Designing a minibinder against a DUF3885 protein

The target is a DUF3885 domain-containing protein from Bacillales.

Target sequence: MKSPAAQRLSEVMKNFPGVRLLPGFHVHWRETVHVPLNEGLDPLGADGRLAPGYFEEVARRAFVLLSRQTDADDELILVMNGYPARPGVIGKYLKHPKLKYRMDSGREIWHDGEERIPVCRLILPCRKGDVRWRPLLCAISGRDFAGQPRLRHAGSLYPPDVFVVNETKRSIFHMYDDRGVDLFKQSTE

Starting minibinder sequence: MSLREKAEKVRKKLRKLGINASLKVGEDMIIVLDDDNNVLATIRPREGEPLIFFLFLRGELRRIVVE

Predicted complex (target, then binder):
């Protein structure tokens, strides 16, 4: 039996036929809009070190985009996938510790070529005001940089993914790394 | 170009630069590993984008441009 949050996610995902919240999301549905986040920026700074403020600026741009897509009263489902381990860090990005008791988990198999990778999916129904977005988006922006243990589970080869599913507006916001966001909007007009 | 073909280009580039690393190649990403199996980088190629990734080597961030 699926948890209540997993049932809600399954129901809203019926509005996105063929879309699965897994790596490669954008290649399976051609109505995804790609928005670059790092134009004009360079993570390589002076002296060969990470440019100060790079991830923060990427996160700021991502937050502007998210805020344009999201009203305060929108019903959201925050989804975080771990491969295979449960993503352990989401609580850092919740404004109230009690929100983690609203989390449910689900399981899925991701087929990475012939390899079968179990997915531990954290599912949190929430509102825009429940999440520390700038820190979370900043952590996502650094996920592909080794030595930046932001969202990466220690010892995991696969970095986690984060999806923001908007039940109210029928949209999906997926910042995949510092390069950009894939937006999916239901377009039935 | 397939992900495995891109991985071969990455492998050749790392060798040319004298960077000792191995690769794990999936369907959607290439994982760059050191001799101890620590992840040095994760590469997620996208159509129409150049193949560029970043490594930390001895505390310095290095841009690797494959194409």

All structures here are predicted, and each outcome comes from comparing computed interfaces, not from measurement.

Problem: What happens if we mutate lysine 24 to arginine in the binder's first strand?

Solution: The mutant is expected to be a weaker binder than the starting design, which stays the running best. Lys24 forms a salt bridge with the target's Glu115, hydrogen bonds to Tyr158 and rests against Leu157. With arginine, the binder cannot be placed reliably, which suggests that positive charge alone is not enough here.

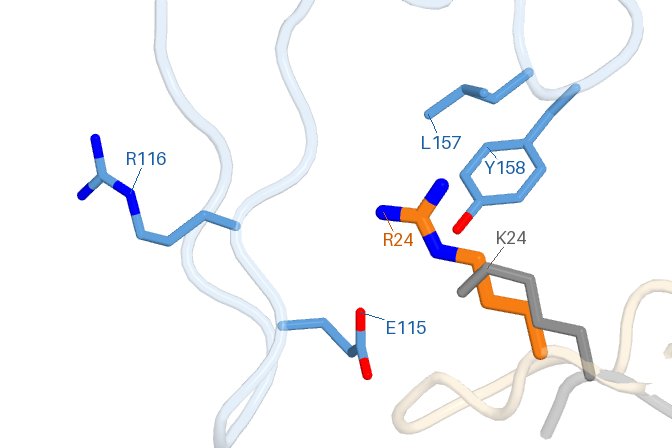
Lysine 24 (gray) to arginine (orange), with target residues Glu115, Leu157 and Tyr158 in blue. Dashes in these pictures mark polar contacts in a single prediction; the discussion ignores those that don't recur across predictions.

Problem: How does valine 39 to serine, in a binder loop, fare?

Solution: It is predicted to be deleterious. Val39 lies against the target's Arg152 and Leu157, whereas the mutant's docking is uncertain. A small polar side chain probably covers that leucine poorly.

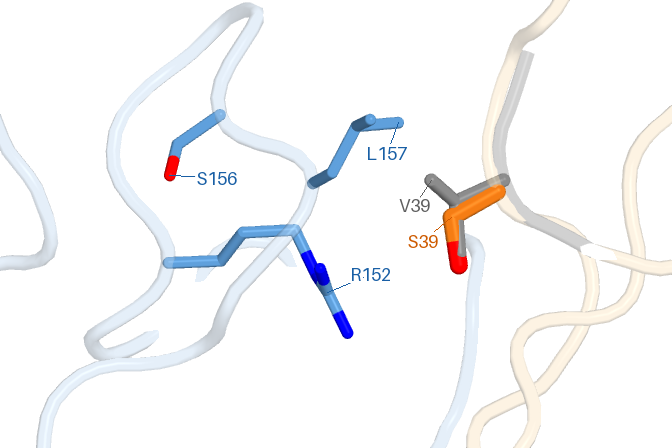
Valine 39 to serine, overlaid on the earlier design's pose, near target Arg152 and Leu157.

Problem: What about phenylalanine 56 to arginine, in the binder's fourth strand?

Solution: A weaker binder is expected. The ring sits against the target's Ala146 and Gln148, and no dependable complex emerges with arginine. A flexible, charged side chain may be a poor substitute for a flat nonpolar one.

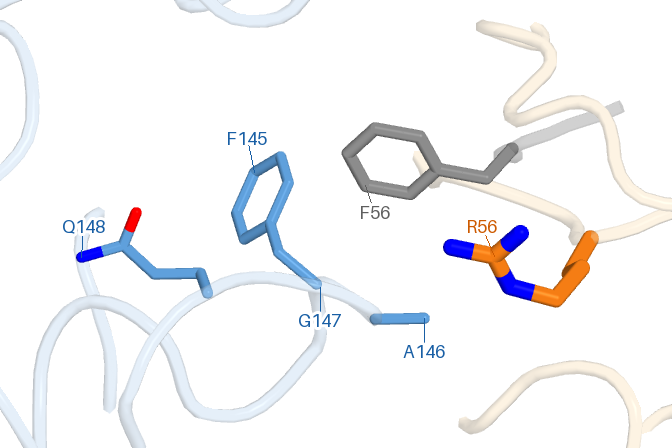
Phenylalanine 56 to arginine, beside target Ala146 and Gln148.

Problem: What does reversing a binder loop charge, glutamate 49 to arginine, do?

Solution: The reversal is predicted to be deleterious. Glu49 makes a salt bridge with the target's Arg179. The mutant's placement is unclear, but swapping attraction for repulsion is a plausible cause.

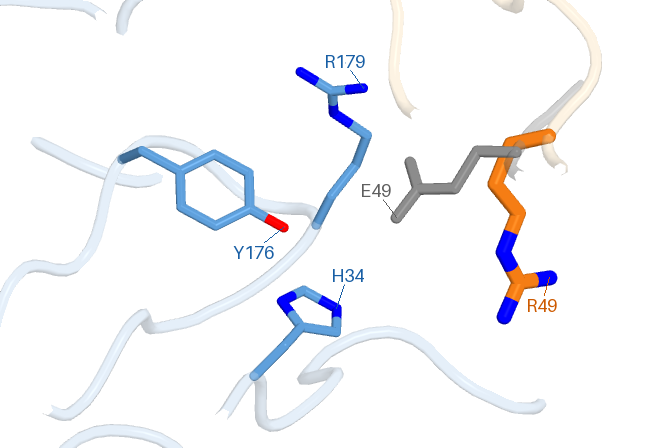
Glutamate 49 to arginine, overlaid on the earlier design's pose, near target His34, Tyr176 and Arg179.

Problem: What comes of leucine 61 to phenylalanine, in the binder's fifth strand?

Solution: This mutant is expected to be a much stronger binder, and it becomes the running best. Leucine touches the target's Pro43, Leu44 and Leu50. Phenylalanine gives up Pro43 but also reaches Phe145 and Ala146, while keeping the backbone hydrogen bond to Gly48. The binder's Phe54 gains contact with target Leu44 as well. The larger ring seems to fill this hydrophobic patch more completely.

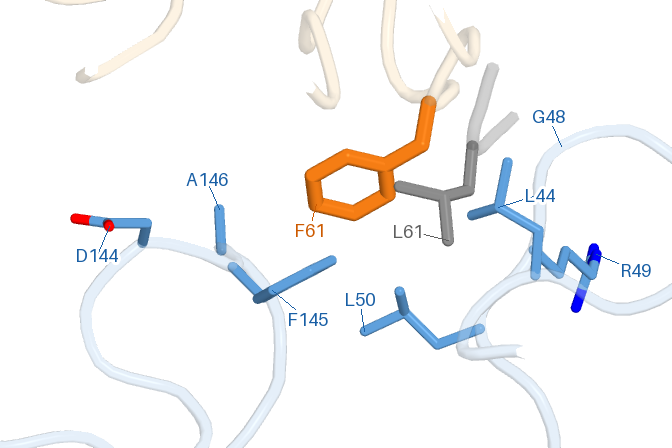
Leucine 61 to phenylalanine, among target Leu44, Leu50, Phe145 and Ala146.

Problem: Next door on the binder, what is the effect of glutamate 60 to threonine?

Solution: It is predicted to be neutral and is not carried forward. Glutamate only grazes the target's Asp47 and Gly48. Threonine settles against Gly48, a contact that apparently adds little.

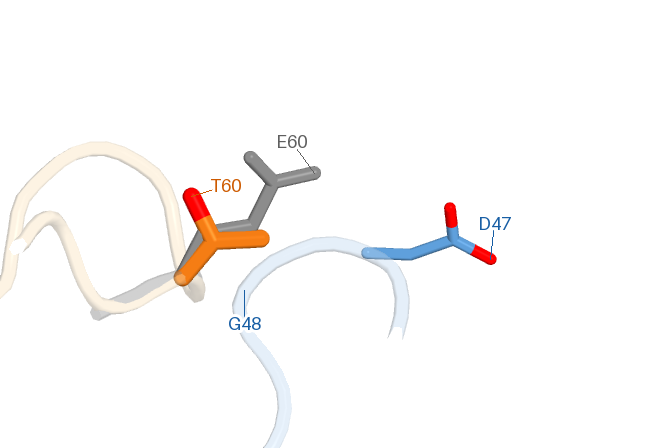
Glutamate 60 to threonine, next to target Asp47 and Gly48.

Problem: How does the binder respond to arginine 44 to phenylalanine, in one of its loops?

Solution: The mutation is predicted to be strongly deleterious. In the running best, Arg44 forms salt bridges with the target's Asp144 and Asp177 and a backbone hydrogen bond to Arg179, though it lies near the like charges of Arg143 and Arg179. The mutant has no trustworthy binding arrangement. Pairing with the acids probably outweighs the nearby repulsion.

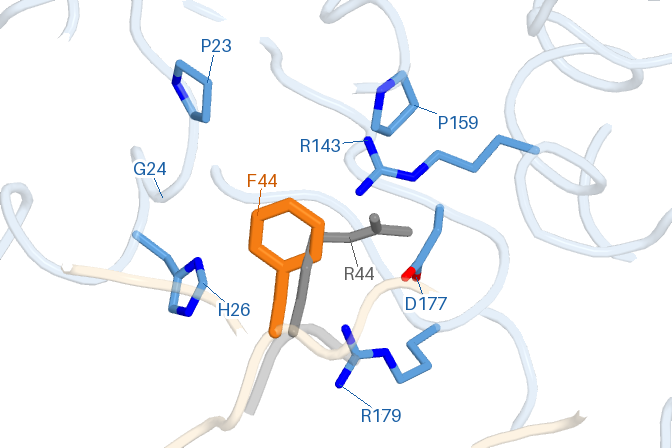
Arginine 44 to phenylalanine, with target Arg143, Asp177 and Arg179.

Problem: And arginine 46 to tyrosine, in the same binder loop?

Solution: A far weaker binder is expected. Arg46 hydrogen bonds to the target's His26, leans on His26 and Tyr176, and forms a salt bridge with Asp182. Tyrosine cannot supply that charge, which may be why its complex is poorly defined.

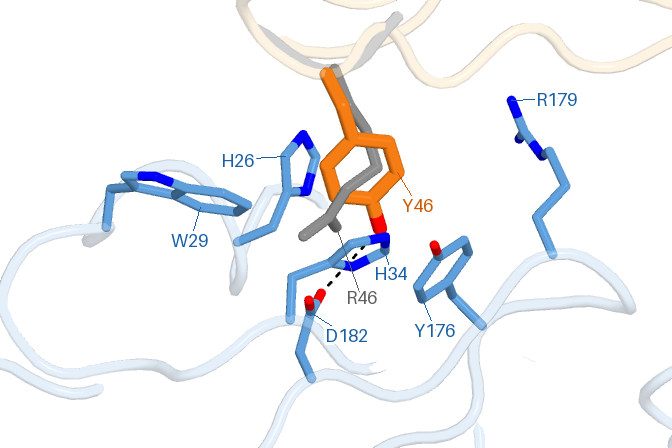
Arginine 46 to tyrosine, with target His26, Tyr176 and Asp182.

Problem: What follows from glutamate 27 to isoleucine, in the loop after the binder's first strand?

Solution: The change is predicted to be beneficial and joins Phe61 in the running best. Glutamate lies against the target's Asp112, with a backbone hydrogen bond to it. Isoleucine instead nestles among Pro23, Tyr83, Ile117 and Tyr158. The binder's Met29 now reaches target Pro159, and its Arg44 hydrogen bonds to the backbone of target Tyr176. Meanwhile, binder Lys24 loses its salt bridges to target Asp112 and Glu115 and its hydrogen bond to Tyr158. The new nonpolar packing appears to more than repay those losses.

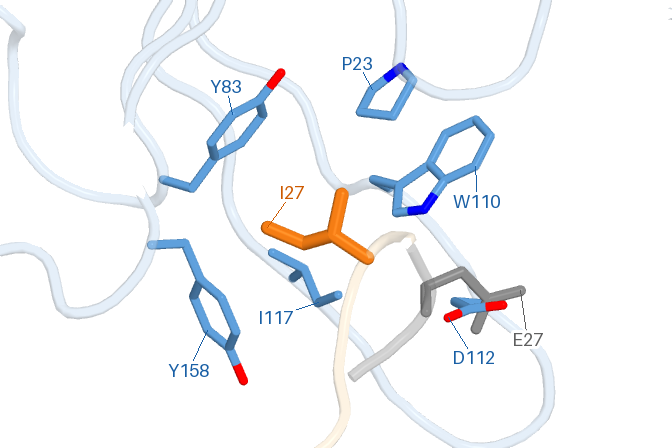
Glutamate 27 to isoleucine, the old binder overlaid on the new pose, with target Pro23, Tyr83, Asp112, Ile117 and Tyr158.

Problem: What does arginine 62 to isoleucine do in the binder's fifth strand?

Solution: It is expected to give a weaker binder. Arginine just brushes the target's Leu44, and isoleucine makes no consistent contact, so the contacts do not explain the result.

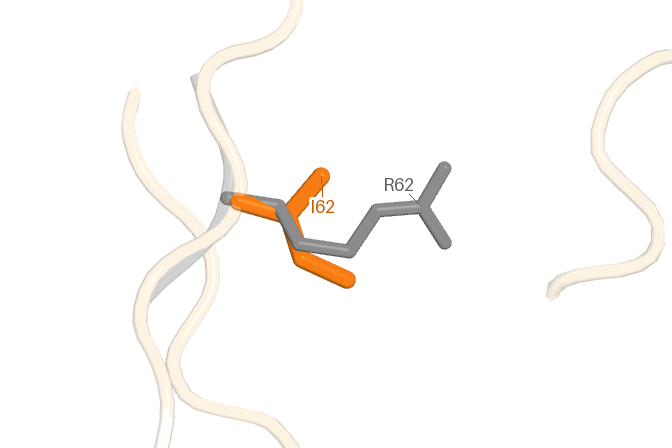
Arginine 62 to isoleucine, with no target residue close enough to draw.

Problem: Back at binder position 44, how does arginine 44 to glutamine compare?

Solution: Glutamine is predicted to be deleterious. It keeps the backbone hydrogen bond to the target's Arg179 and removes the like charge near Arg143. However, it loses arginine's current salt bridge, to Asp161, and the hydrogen bond to Tyr176's backbone. As with phenylalanine, the missing positive charge is a likely cause.

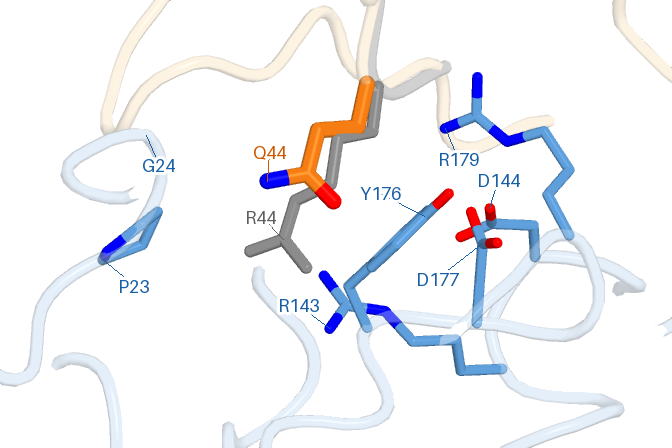
Arginine 44 to glutamine, with target Arg143, Tyr176 and Arg179.

Problem: What if the binder carries lysine 24 to glycine?

Solution: The mutant is expected to be a weaker binder. By now Lys24 simply rests on the target's Leu157, while glycine only skims Tyr158. Elsewhere, binder Ile27 trades target Pro23 for Trp110, and binder Leu33 and Arg44 pick up target Leu157 and Pro23, respectively. Lost side-chain packing and a more flexible strand could both contribute.

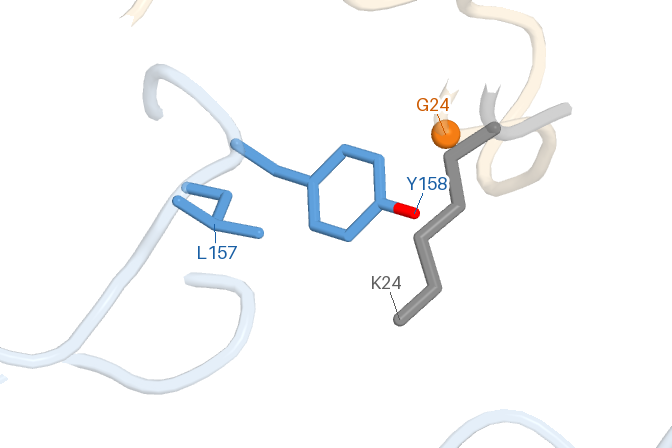
Lysine 24 to glycine, beside target Leu157 and Tyr158.

Problem: How does leucine 3 to glutamine, in the binder's first helix, turn out?

Solution: It is predicted to be deleterious. Neither residue holds a steady contact with the target, so the effect may be indirect. Binder Ile27 loses target Tyr83, and binder Arg46 loses its packing with target His26. In exchange, binder Asp28 meets target Gly24, and binder Arg44 pairs with target Asp144.

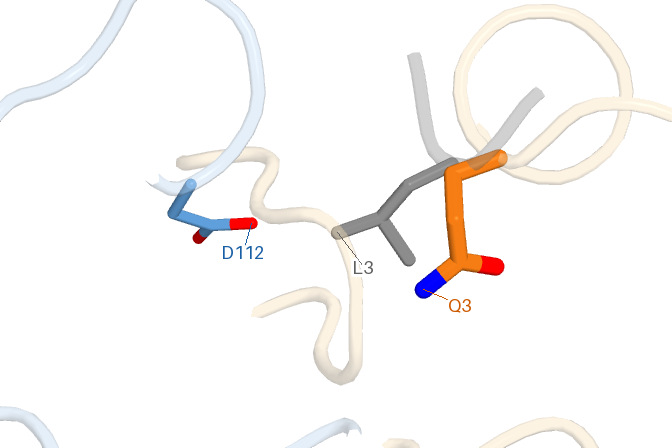
Leucine 3 to glutamine, with target Asp112.

Problem: What results from arginine 63 to leucine, in the binder's fifth strand?

Solution: The prediction is a much weaker binder. Arg63 forms a salt bridge with the target's Asp42, and with leucine the docking becomes uncertain. That charge pair may help anchor the strand.

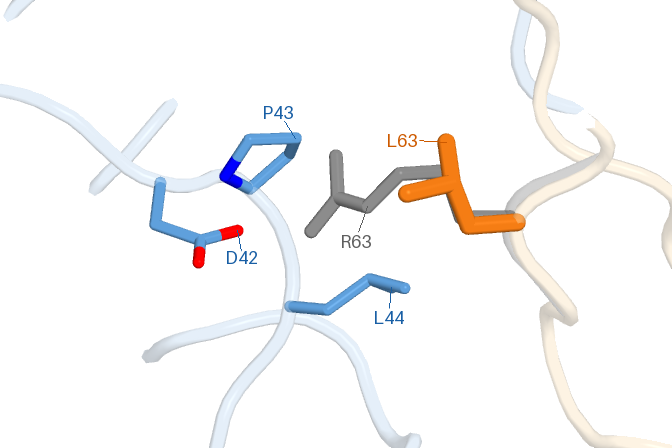
Arginine 63 to leucine, near target Asp42, Pro43 and Leu44.

Problem: What about isoleucine 31 to lysine, in the binder's second strand?

Solution: This mutation is predicted to be highly deleterious. Isoleucine covers the target's Leu157 and Tyr158. Lysine still touches Leu157 and hydrogen bonds to its backbone, but lets go of Tyr158. Binder Thr42 loses target Pro159, binder Ile27 moves from target Pro23 to Trp110, and binder Arg44 switches from target Asp161 to Asp144 and Asp177. A charge on this nonpolar surface seems to unsettle the wider interface.

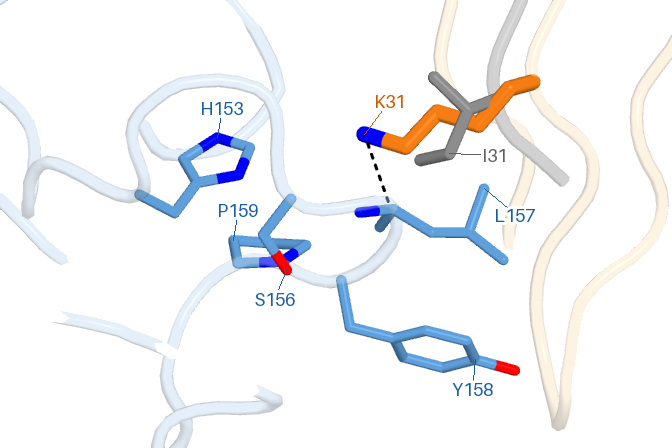
Isoleucine 31 to lysine, with target Leu157, Tyr158 and Pro159.

Problem: How does the binder fare with lysine 24 to phenylalanine?

Solution: It is expected to be a weaker binder. The ring keeps lysine's contact with the target's Leu157 and adds Tyr158, but binder Ile31 loses that same tyrosine and binder Thr42 loses target Pro159. The ring may gain its contact at its neighbors' expense.

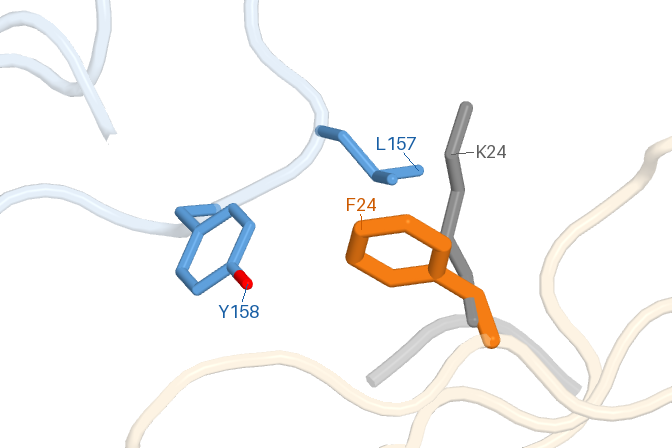
Lysine 24 to phenylalanine, beside target Leu157 and Tyr158.

The best design overall combines leucine 61 to phenylalanine with glutamate 27 to isoleucine, and is expected to be a much stronger binder than the starting design.

Final sequence: MSLREKAEKVRKKLRKLGINASLKVGIDMIIVLDDDNNVLATIRPREGEPLIFFLFLRGEFRRIVVE

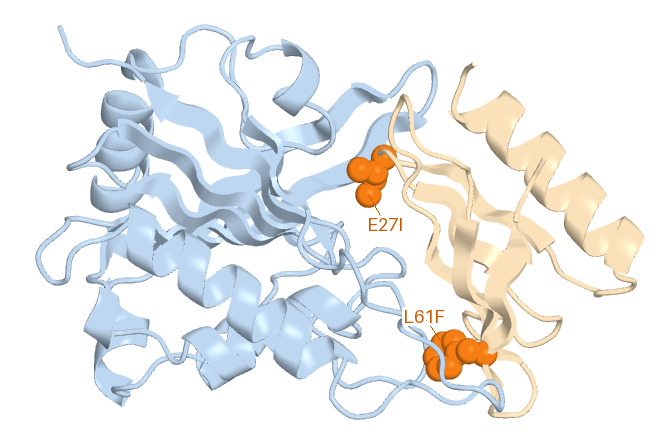
The final complex, with the target pale blue, the binder pale orange and the side chains of binder Ile27 and Phe61 as orange spheres.

The predictions favor nonpolar side chains on two patches of this target. One, around Leu44, Leu50, Phe145 and Ala146, suits phenylalanine at binder position 61, supported by the binder's Phe54 and Phe56. The other, around target Pro23, Tyr83, Ile117, Leu157 and Tyr158, suits isoleucine at binder positions 27 and 31, with Met29 alongside.

They also favor keeping complementary charges: binder Arg44 near target Asp161 and neighboring aspartates, binder Arg46 with target Asp182, binder Glu49 with target Arg179, and binder Arg63 with target Asp42. At binder position 24, lysine is preferred over arginine, glycine and phenylalanine.

The changes to avoid most are aromatic or nonpolar replacements for those binder arginines and lysine at position 31, which carry the largest predicted losses. Serine at binder position 39 and arginine at 49 or 56 are also disfavored. Even the binder's Leu3 and Arg62, which make little or no contact, are predicted to do better than the replacements tried.